# Side-chain replacements in a nanobody designed against a PIN domain

The target was a bacterial PIN domain-containing protein, possibly represented here by a single domain. Its site consisted of helices and adjoining loops bearing aromatic, polar and charged side chains.

Target sequence: MIKLFLDANILFSAAYRENAGLAKLWKLSHIKLVSSDYAIMEAERNLREQHQLQRLKMLTHSLDVITFAYNDSLIPNDIKLSAKDRPILAAAIAAKANFLITGDRDFEHLFGKKILGVTILTPSVYFSDCQ

Starting nanobody sequence: QVKLQESGGGLVQPGESLTLSCAVSVRKTYFVEMGWYRQAPGKQREMVASIDDFGETIYLDSVKGRFTVSRDNTKNTVKLQMNSLKPEDTAIYYCNAFLRVRGKYQRYWGQGTQVTVSS

Co-folded model of the target and the binder:
């Protein structure tokens, strides 16, 4: 079963509006959706309206959520990521995800690359190339 | 430093068409959605059309079937094709983009372009 680790911005966009296009990820068969408590908290922090927060809660109910104590040694030092993005990649690695799905352009230099077993993609590339 | 630049407005006769275009000058950002709002004199600004990063669209009921929103993610451009224009479509049309800049989600607006459909 293929594991997709969802970054905070994916969770945010899926919860932001009713019938969001990114909610299609939750309709995929033979796929396991995974995220972390860190990513969920980050998405929750950025949502302002109660209906959005309710939707995030419903979407995260169907995720496998890991609780992850970030250790900086989990990622090679030559991988350049901001302090806020390193825990996202580390959690995806710890969850043994096949893919990290992110819309964050700060990952752009890593798109399509496999880092410790995790391939980093945008949602659109995942849908076009892997479905 | 997010700038939205609109083009394509003008004066037309009823039944004619216009294409509005908007380029968003920003780098290393994530777009949540882009779209068009309009404001007629003395009225509140209203959403006309929006499109998210997966191509899902929402339209104001009175423009469905006549207007089409589209986007080009490679150029950060959103367009509004307006067909079968009516005098009640007369308004200032504003491009907007909802995007993430430096970890903060914000909505940005263009200066507006006038669309006038003669009565």
């Amino acid at each position: 079963m293929i594991k997709l680790f969802l970054d905070a911005n994916i969770l945010f966009s899926a919860a932001y509006r009713e019938n969001a296009g990114l909610a299609k990820l939750w309709k995929l068969s033979h796929i396991k959706l995974v995220s972390s408590d860190y990513a969920i908290m980050e998405a929750e922090r950025n949502l302002r309206e109660q209906h959005q927060l309710q939707r995030l809660k419903m979407l995260t109910h169907s995720l496998d959520v890991i609780t992850f104590a970030y250790n900086d040694s989990l990622i090679p030092n030559d991988i350049k990521l901001s302090a806020k993005d390193r825990p996202i990649l580390a959690a995806a690695i710890a969850a043994k995800a096949n893919f990290l799905i992110t819309g964050d352009r700060d990952f752009e230099h890593l798109f399509g690359k496999k880092i410790l077993g995790v391939t980093i993609l945008t949602p659109s590339v995942y849908f076009s190339d892997c479905q | 430093q997010v700038k939205l630049q609109e083009s394509g407005g003008g004066l037309v006769q009823p039944g004619e068409s216009l294409t509005l275009s908007c380029a968003v000058s920003v780098r290393k950002t994530y777009f949540v959605e882009m779209g068009w709002y309009r404001q007629a004199p003395g009225k509140q600004r209203e959403m006309v059309a929006s499109i998210d990063d997966f191509g899902e669209t929402i339209y104001l009921d009175s423009v469905k079937g006549r207007f089409t929103v589209s986007r080009d993610n490679t150029k950060n451009t959103v367009k509004l094709q307006m067909n079968s224009l009516k005098p009640e479509d007369t308004a200032i049309y504003y491009c907007n983009a909802f995007l993430r800049v430096r970890g903060k989600y914000q909505r940005y607006w263009g200066q507006g372009t006038q669309v006038t459909v003669s009565s």

Residues were numbered sequentially along each chain, without antibody-specific numbering. All structures and binding outcomes were computed, and none was measured.

At the start, the nanobody's Val32 and Phe98 lay against the target's Phe12 and Tyr16, while its Glu33 and Asp52 paired with the target's Arg17. Each trial altered the working design, the best so far, and was compared with it.

## Trial 1: tyrosine in place of Asp52

Asp52, in the nanobody's CDR2, formed a salt bridge with target Arg17 and a hydrogen bond to the backbone of target Gly21. Tyrosine was predicted to destabilize the complex severely, and no reliable pose emerged. A bulky, neutral ring probably could not substitute for the compact carboxylate.

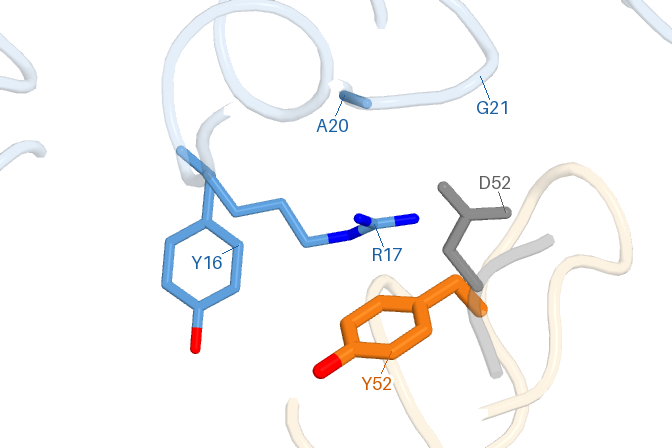
Tyrosine (new, orange) in place of Asp52 (old, gray), with target Tyr16, Arg17, Ala20 and Gly21 in blue. Only one of the repeated predictions is pictured each time, with dashes for its possible hydrogen bonds; some don't hold up in repeat predictions, and the text doesn't count them.

## Trial 2: asparagine in place of Asp53

The neighboring Asp53 only grazed target Leu22. With asparagine, predicted binding was stronger, and this variant became the working design. Asn53 hydrogen-bonded to target Ser13, while the nanobody's Tyr30 traded its packing on that serine for a hydrogen bond to the backbone of target Asn9. A neutral amide may have suited this partly hydrophobic spot better than a charge.

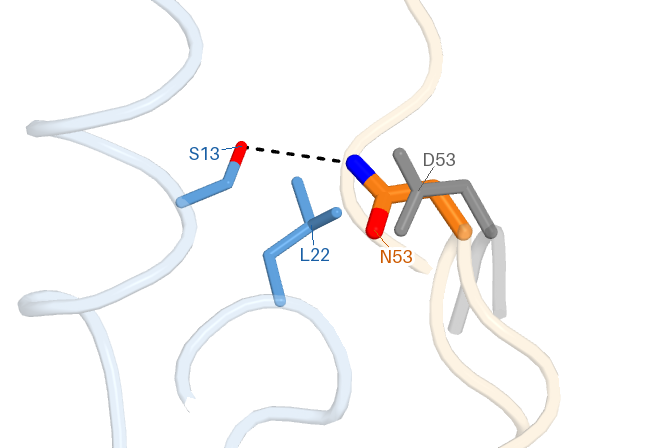
Asparagine in place of Asp53, near target Ser13 and Leu22.

## Trial 3: tyrosines in place of Phe54 and Arg100, asparagine in place of Tyr105

In CDR2, Phe54 covered a target patch including Leu22, Pro123 and Phe127. In CDR3, Arg100 paired with target Asp104, and Tyr105 rested on target Phe12 and Asn46. Together, the replacements were predicted to diminish binding greatly, leaving the pose uncertain. Lost charge, lost aromatic packing or a hydroxyl on the hydrophobic patch could each have contributed.

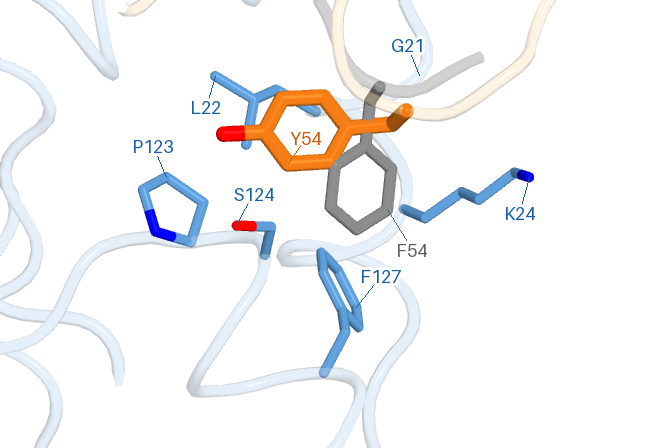
Tyrosine in place of Phe54, with target Gly21, Leu22, Lys24, Pro123, Ser124 and Phe127.

## Trial 4: phenylalanine in place of Tyr105

This replacement removed only the hydroxyl from the ring lying on target Phe12 and Asn46. Predicted binding was much weaker. Phenylalanine kept that packing, but the nanobody's Arg100 left target Asp104 for Asn9 and Glu42. The hydroxyl may have helped organize this polar region, although the contacts did not explain so large a loss.

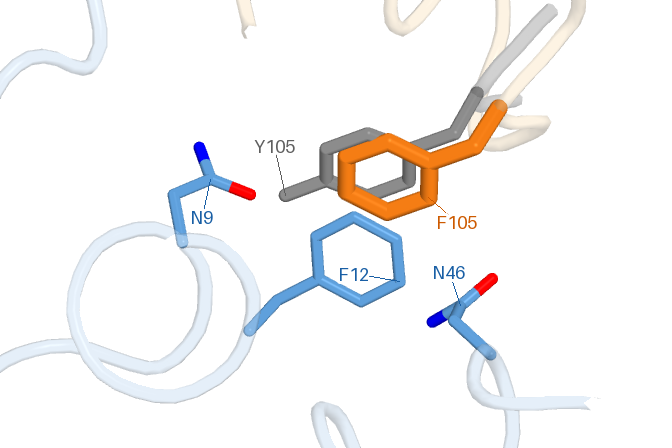
Phenylalanine in place of Tyr105, beside target Asn9, Phe12 and Asn46.

## Trial 5: aspartate in place of Glu56

Glu56 of CDR2 formed a salt bridge with target Lys24 and, through its backbone, a hydrogen bond to target Arg17. Aspartate was predicted to destabilize the complex sharply, and its placement could not be trusted. Since the charge was preserved, the shorter reach was a plausible cause.

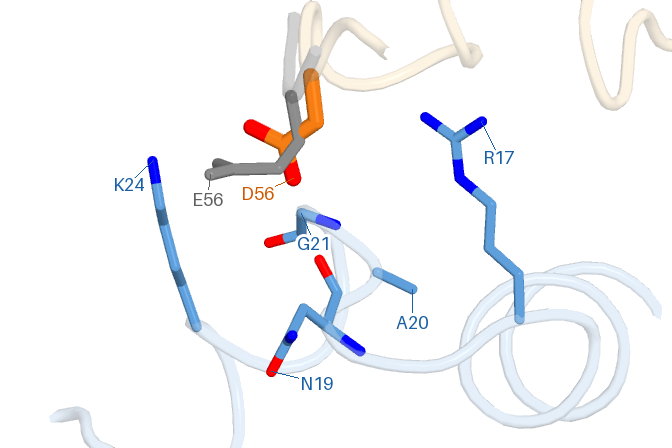
Aspartate in place of Glu56, near target Arg17, Asn19, Ala20, Gly21 and Lys24.

## Trial 6: methionine in place of Asp52

Asp52 still linked target Arg17 and the Gly21 backbone. With methionine there, predicted binding was far weaker, and no dependable pose was found. Both methionine and tyrosine were larger and uncharged, suggesting that this position needed a small, acidic hydrogen-bond acceptor.

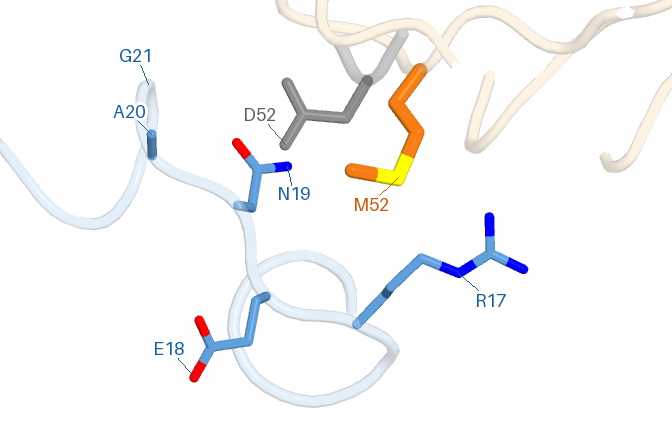
Methionine in place of Asp52, along target residues Arg17 to Gly21.

## Trial 7: valine in place of Tyr30, aspartate in place of Asn53, glutamate in place of Arg107

Tyr30 of CDR1 packed against target Asn9 and Gly103 and hydrogen-bonded to the Asn9 backbone and Ser13. Asn53 also bonded to Ser13, and Arg107 of CDR3 to target Tyr16. The combination was predicted to diminish binding heavily and gave no credible pose. Aspartate at 53 had already proved less favorable, but the missing ring and reversed charge may have added to the loss.

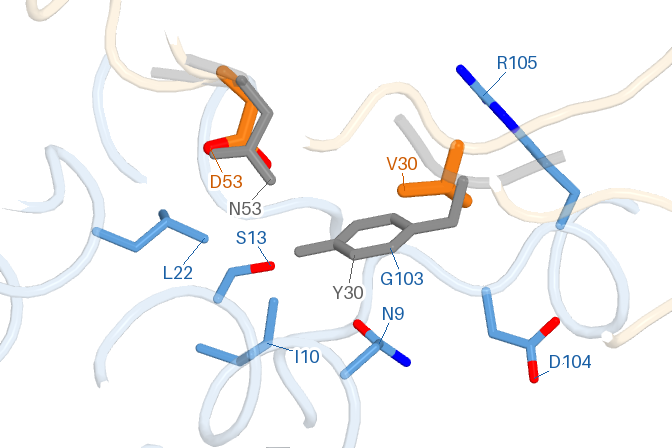
Superimposed views of valine in place of Tyr30 and aspartate in place of Asn53, near target Asn9, Ser13, Leu22 and Gly103.

## Trial 8: threonine in place of Asn53, glutamate in place of Ile58, alanine in place of Phe98

Asn53 bonded to target Ser13, Ile58 of CDR2 leaned on target Arg17, and Phe98 of CDR3 met target Phe12 and Tyr16. Predicted binding was much weaker, with the pose unresolved. Alanine could hardly have filled the space against those aromatic rings, though its effect was not isolated.

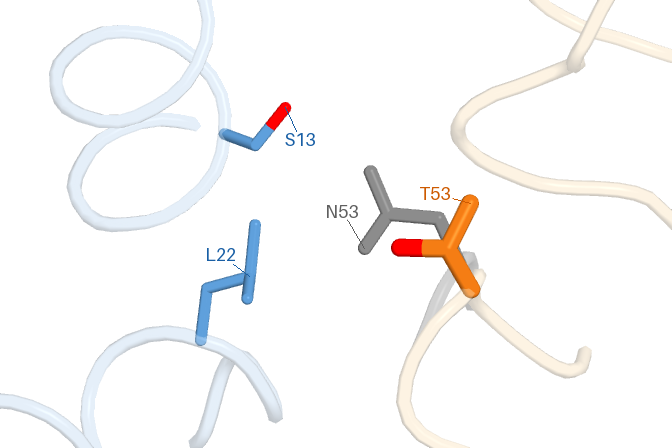
Superimposed views of threonine in place of Asn53, with target Ser13 and Leu22.

## Trial 9: arginine in place of Ile58

Ile58 packed against target Arg17. Arginine was predicted to stabilize the complex and was carried forward. It packed on Arg17 despite their like charges, and the pose shifted. In CDR1, Arg27 gained a salt bridge to target Asp106, and Lys28 to target Glu108. The nanobody's Tyr30 lost its bond to the Asn9 backbone, Val32 its packing on Tyr16, and Ser50 its bond to Arg17. The benefit may have come from the new pose more than from the local contact.

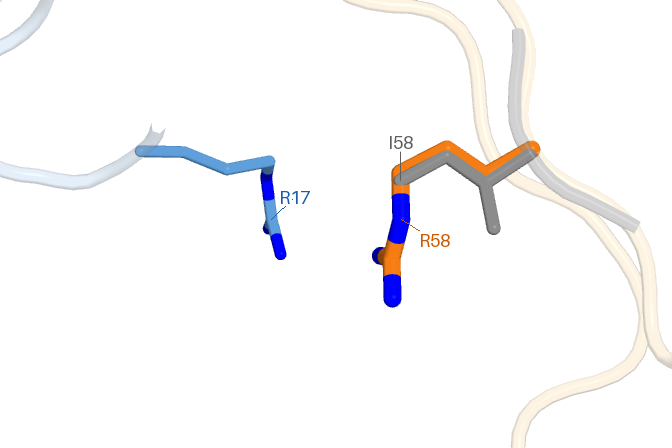
Superimposed views of arginine in place of Ile58, beside target Arg17.

## Trial 10: tyrosine in place of Glu33, alanine in place of Glu56, lysine in place of Gly103

Glu33 of CDR1 paired with target Arg17, and Glu56 now bonded to the target backbone at Ala20 and Gly21. The backbone of the nanobody's Gly103, in CDR3, bonded to target Asn46. These replacements were predicted to destabilize the complex greatly, and no convincing pose remained. Removing acids and adding a base near Arg17 or other basic target residues was probably unfavorable, but the effects could not be separated.

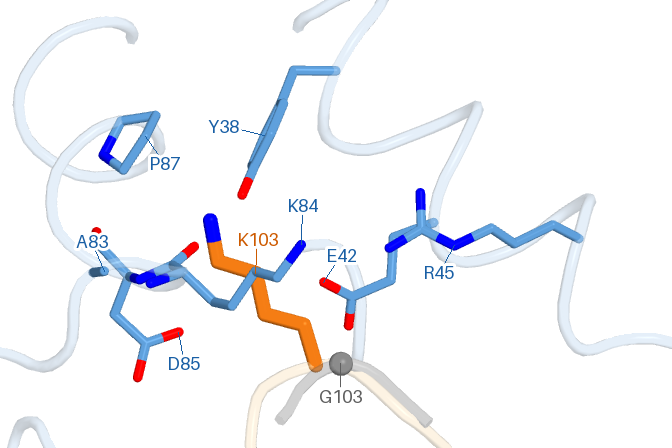
Superimposed views of lysine in place of Gly103, near target Glu42, Arg45, Lys84 and Asp85.

## Trial 11: aspartate in place of Arg102, serine in place of Gly103, leucine in place of Lys104

In CDR3, Arg102 brushed target Lys84, Gly103 made its backbone bond to target Asn46, and Lys104 lightly touched that asparagine. The set was predicted to boost binding and entered the working design. Ser103 kept the backbone bond and added packing and a hydrogen bond with target Glu42, while Asp102 and Leu104 remained peripheral. Either the serine's contacts or reduced positive charge near target Arg45 and Lys84 could have helped.

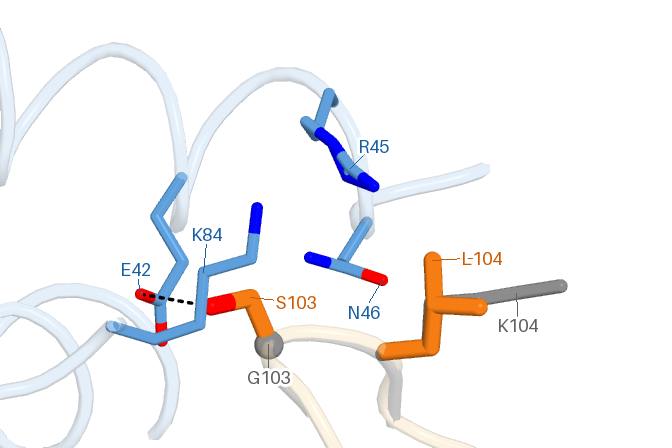
Serine in place of Gly103 and leucine in place of Lys104, with target Glu42, Arg45, Asn46 and Lys84.

## Trial 12: histidine in place of Tyr105

Tyr105 now packed on target Asn9, Phe12, Glu42 and Asn46, bonding to Glu42 and, through its backbone, to Asn46. Histidine made predicted binding far weaker and left the pose in doubt. Taken with the phenylalanine result, this suggested that both tyrosine's ring and its distal hydroxyl mattered.

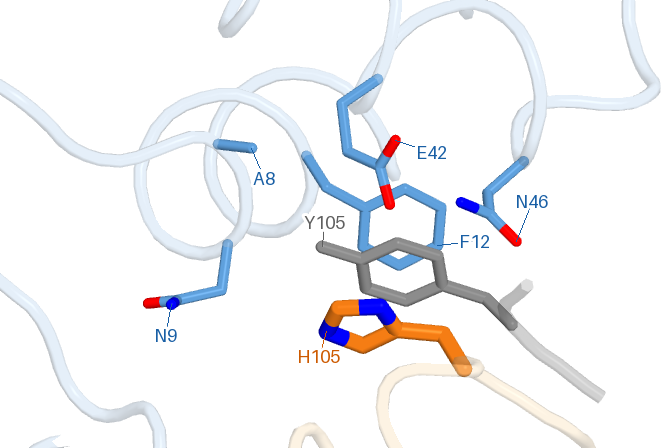
Histidine in place of Tyr105, among target Ala8, Asn9, Phe12, Glu42 and Asn46.

## Trial 13: methionine in place of Arg58

Arg58 lay against the like-charged target Arg17. Methionine was predicted to diminish binding. It still packed on Arg17, and the nanobody's Val32 regained target Tyr16, so the contacts offered no clear explanation. Arginine's advantage over both isoleucine and methionine suggested that hydrophobic packing alone was less suitable here.

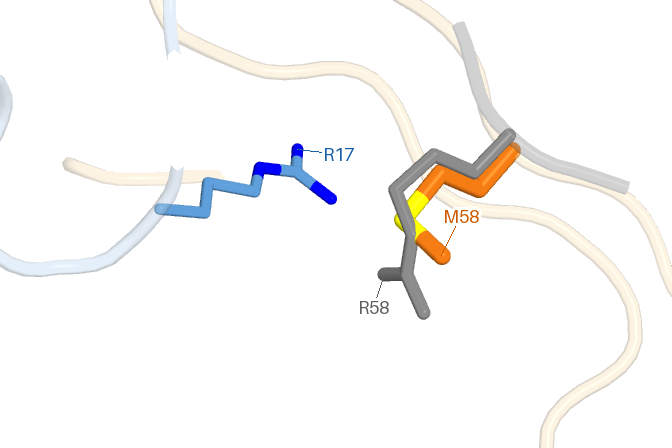
Methionine in place of Arg58, beside target Arg17.

## Trial 14: proline in place of Val32, leucine in place of Phe54, asparagine in place of Asp102

Val32 of CDR1 touched target Phe12, Phe54 covered target Leu22 and Pro123, and Asp102 skimmed target Lys84. Predicted binding was much weaker, without a trustworthy pose. Proline may have distorted CDR1, or leucine may have covered the patch poorly; neither was tested alone.

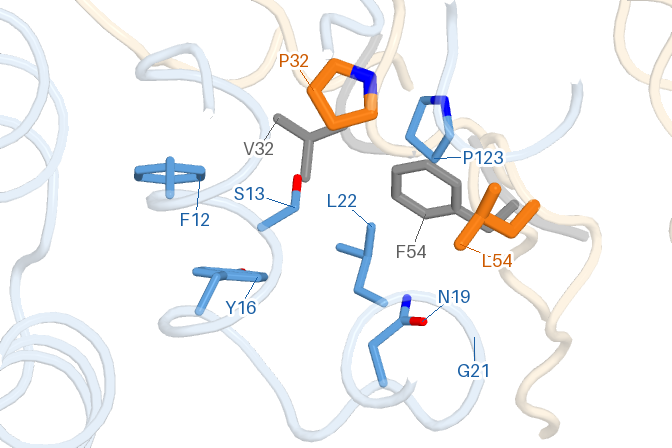
Superimposed views of proline in place of Val32 and leucine in place of Phe54, near target Phe12, Tyr16, Leu22 and Pro123.

## Trial 15: glutamine in place of Glu56

Glu56 packed on target Asn19 and bonded to the backbone of Ala20 and Gly21. Glutamine left predicted binding essentially unchanged, and glutamate was retained. The amide made only glancing contact with target Glu18, Asn19 and Ala20. Length may have mattered more than charge, although aspartate had been tested in the earlier pose.

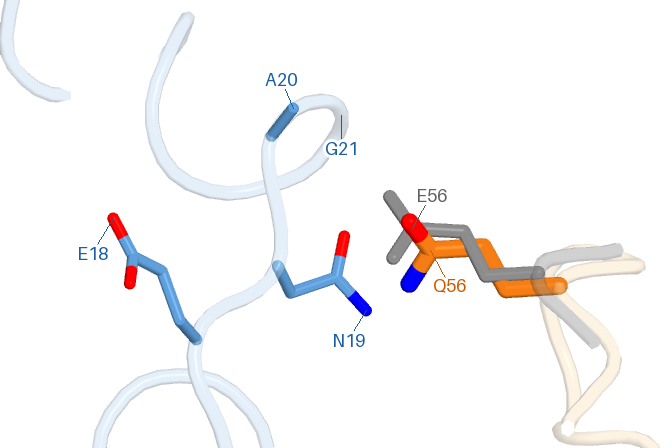
Glutamine in place of Glu56, along target residues Glu18 to Gly21.

## Trial 16: serine in place of Lys28

Lys28 of CDR1 packed against target Arg105 and Glu108, forming a salt bridge with the latter. Serine was predicted to destabilize the complex. It made no lasting target contact, probably for lack of reach and charge. The nanobody's Val32 regained target Tyr16, but Glu56 lost its bond to target Ala20, and framework Asn73 its backbone bond to target Arg105.

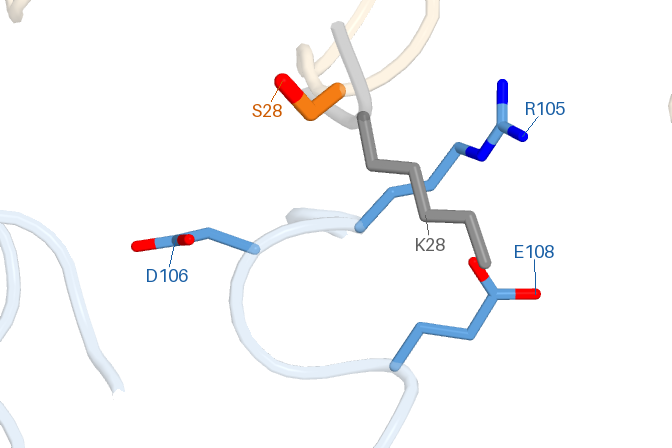
Serine in place of Lys28, near target Arg105, Asp106 and Glu108.

## The final design

The best design came from trial 11 and carried Asn53, Arg58, Asp102, Ser103 and Leu104. Its predicted binding was much stronger than that of the starting nanobody, and its interface was modelled with confidence.

Final sequence: QVKLQESGGGLVQPGESLTLSCAVSVRKTYFVEMGWYRQAPGKQREMVASIDNFGETRYLDSVKGRFTVSRDNTKNTVKLQMNSLKPEDTAIYYCNAFLRVDSLYQRYWGQGTQVTVSS

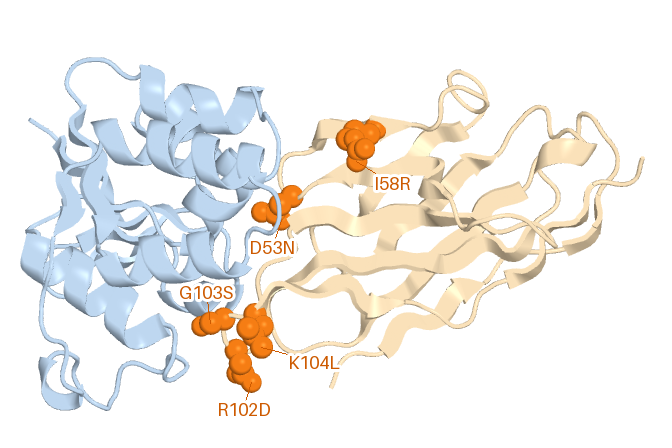
The final complex, with the target pale blue, the nanobody pale orange and side chains differing from the start as orange spheres.

## What the predictions favored against this target

The modelled interface rested on hydrophobic packing. The nanobody's Val32, Phe98 and Tyr105 gathered around target Phe12, Phe54 covered target Leu22 and Pro123, and Tyr30 lay against target Asn9 and bonded to Ser13. Of these, only position 105 was tested alone, and it favored tyrosine.

Around this core, the predictions favored complementary charges and hydrogen bonds. The nanobody's Glu33 paired with target Arg17, Lys28 with target Glu108, and Arg100 with target Glu42, Asp85 and Asp104. Position 52 favored a compact acid, finally bonded to target Asn19, while 53 favored asparagine over aspartate and 56 accepted glutamate or glutamine. Arginine was preferred at 58 despite the nearby like charge. Asp102, Ser103 and Leu104 were supported only as a set.

The predictions argued against bulky neutral residues at 52, shortened side chains at 28 or 56, hydrophobic residues at 58, and phenylalanine or histidine at 105. Even the loss of a hydroxyl or a methylene could carry a large predicted cost.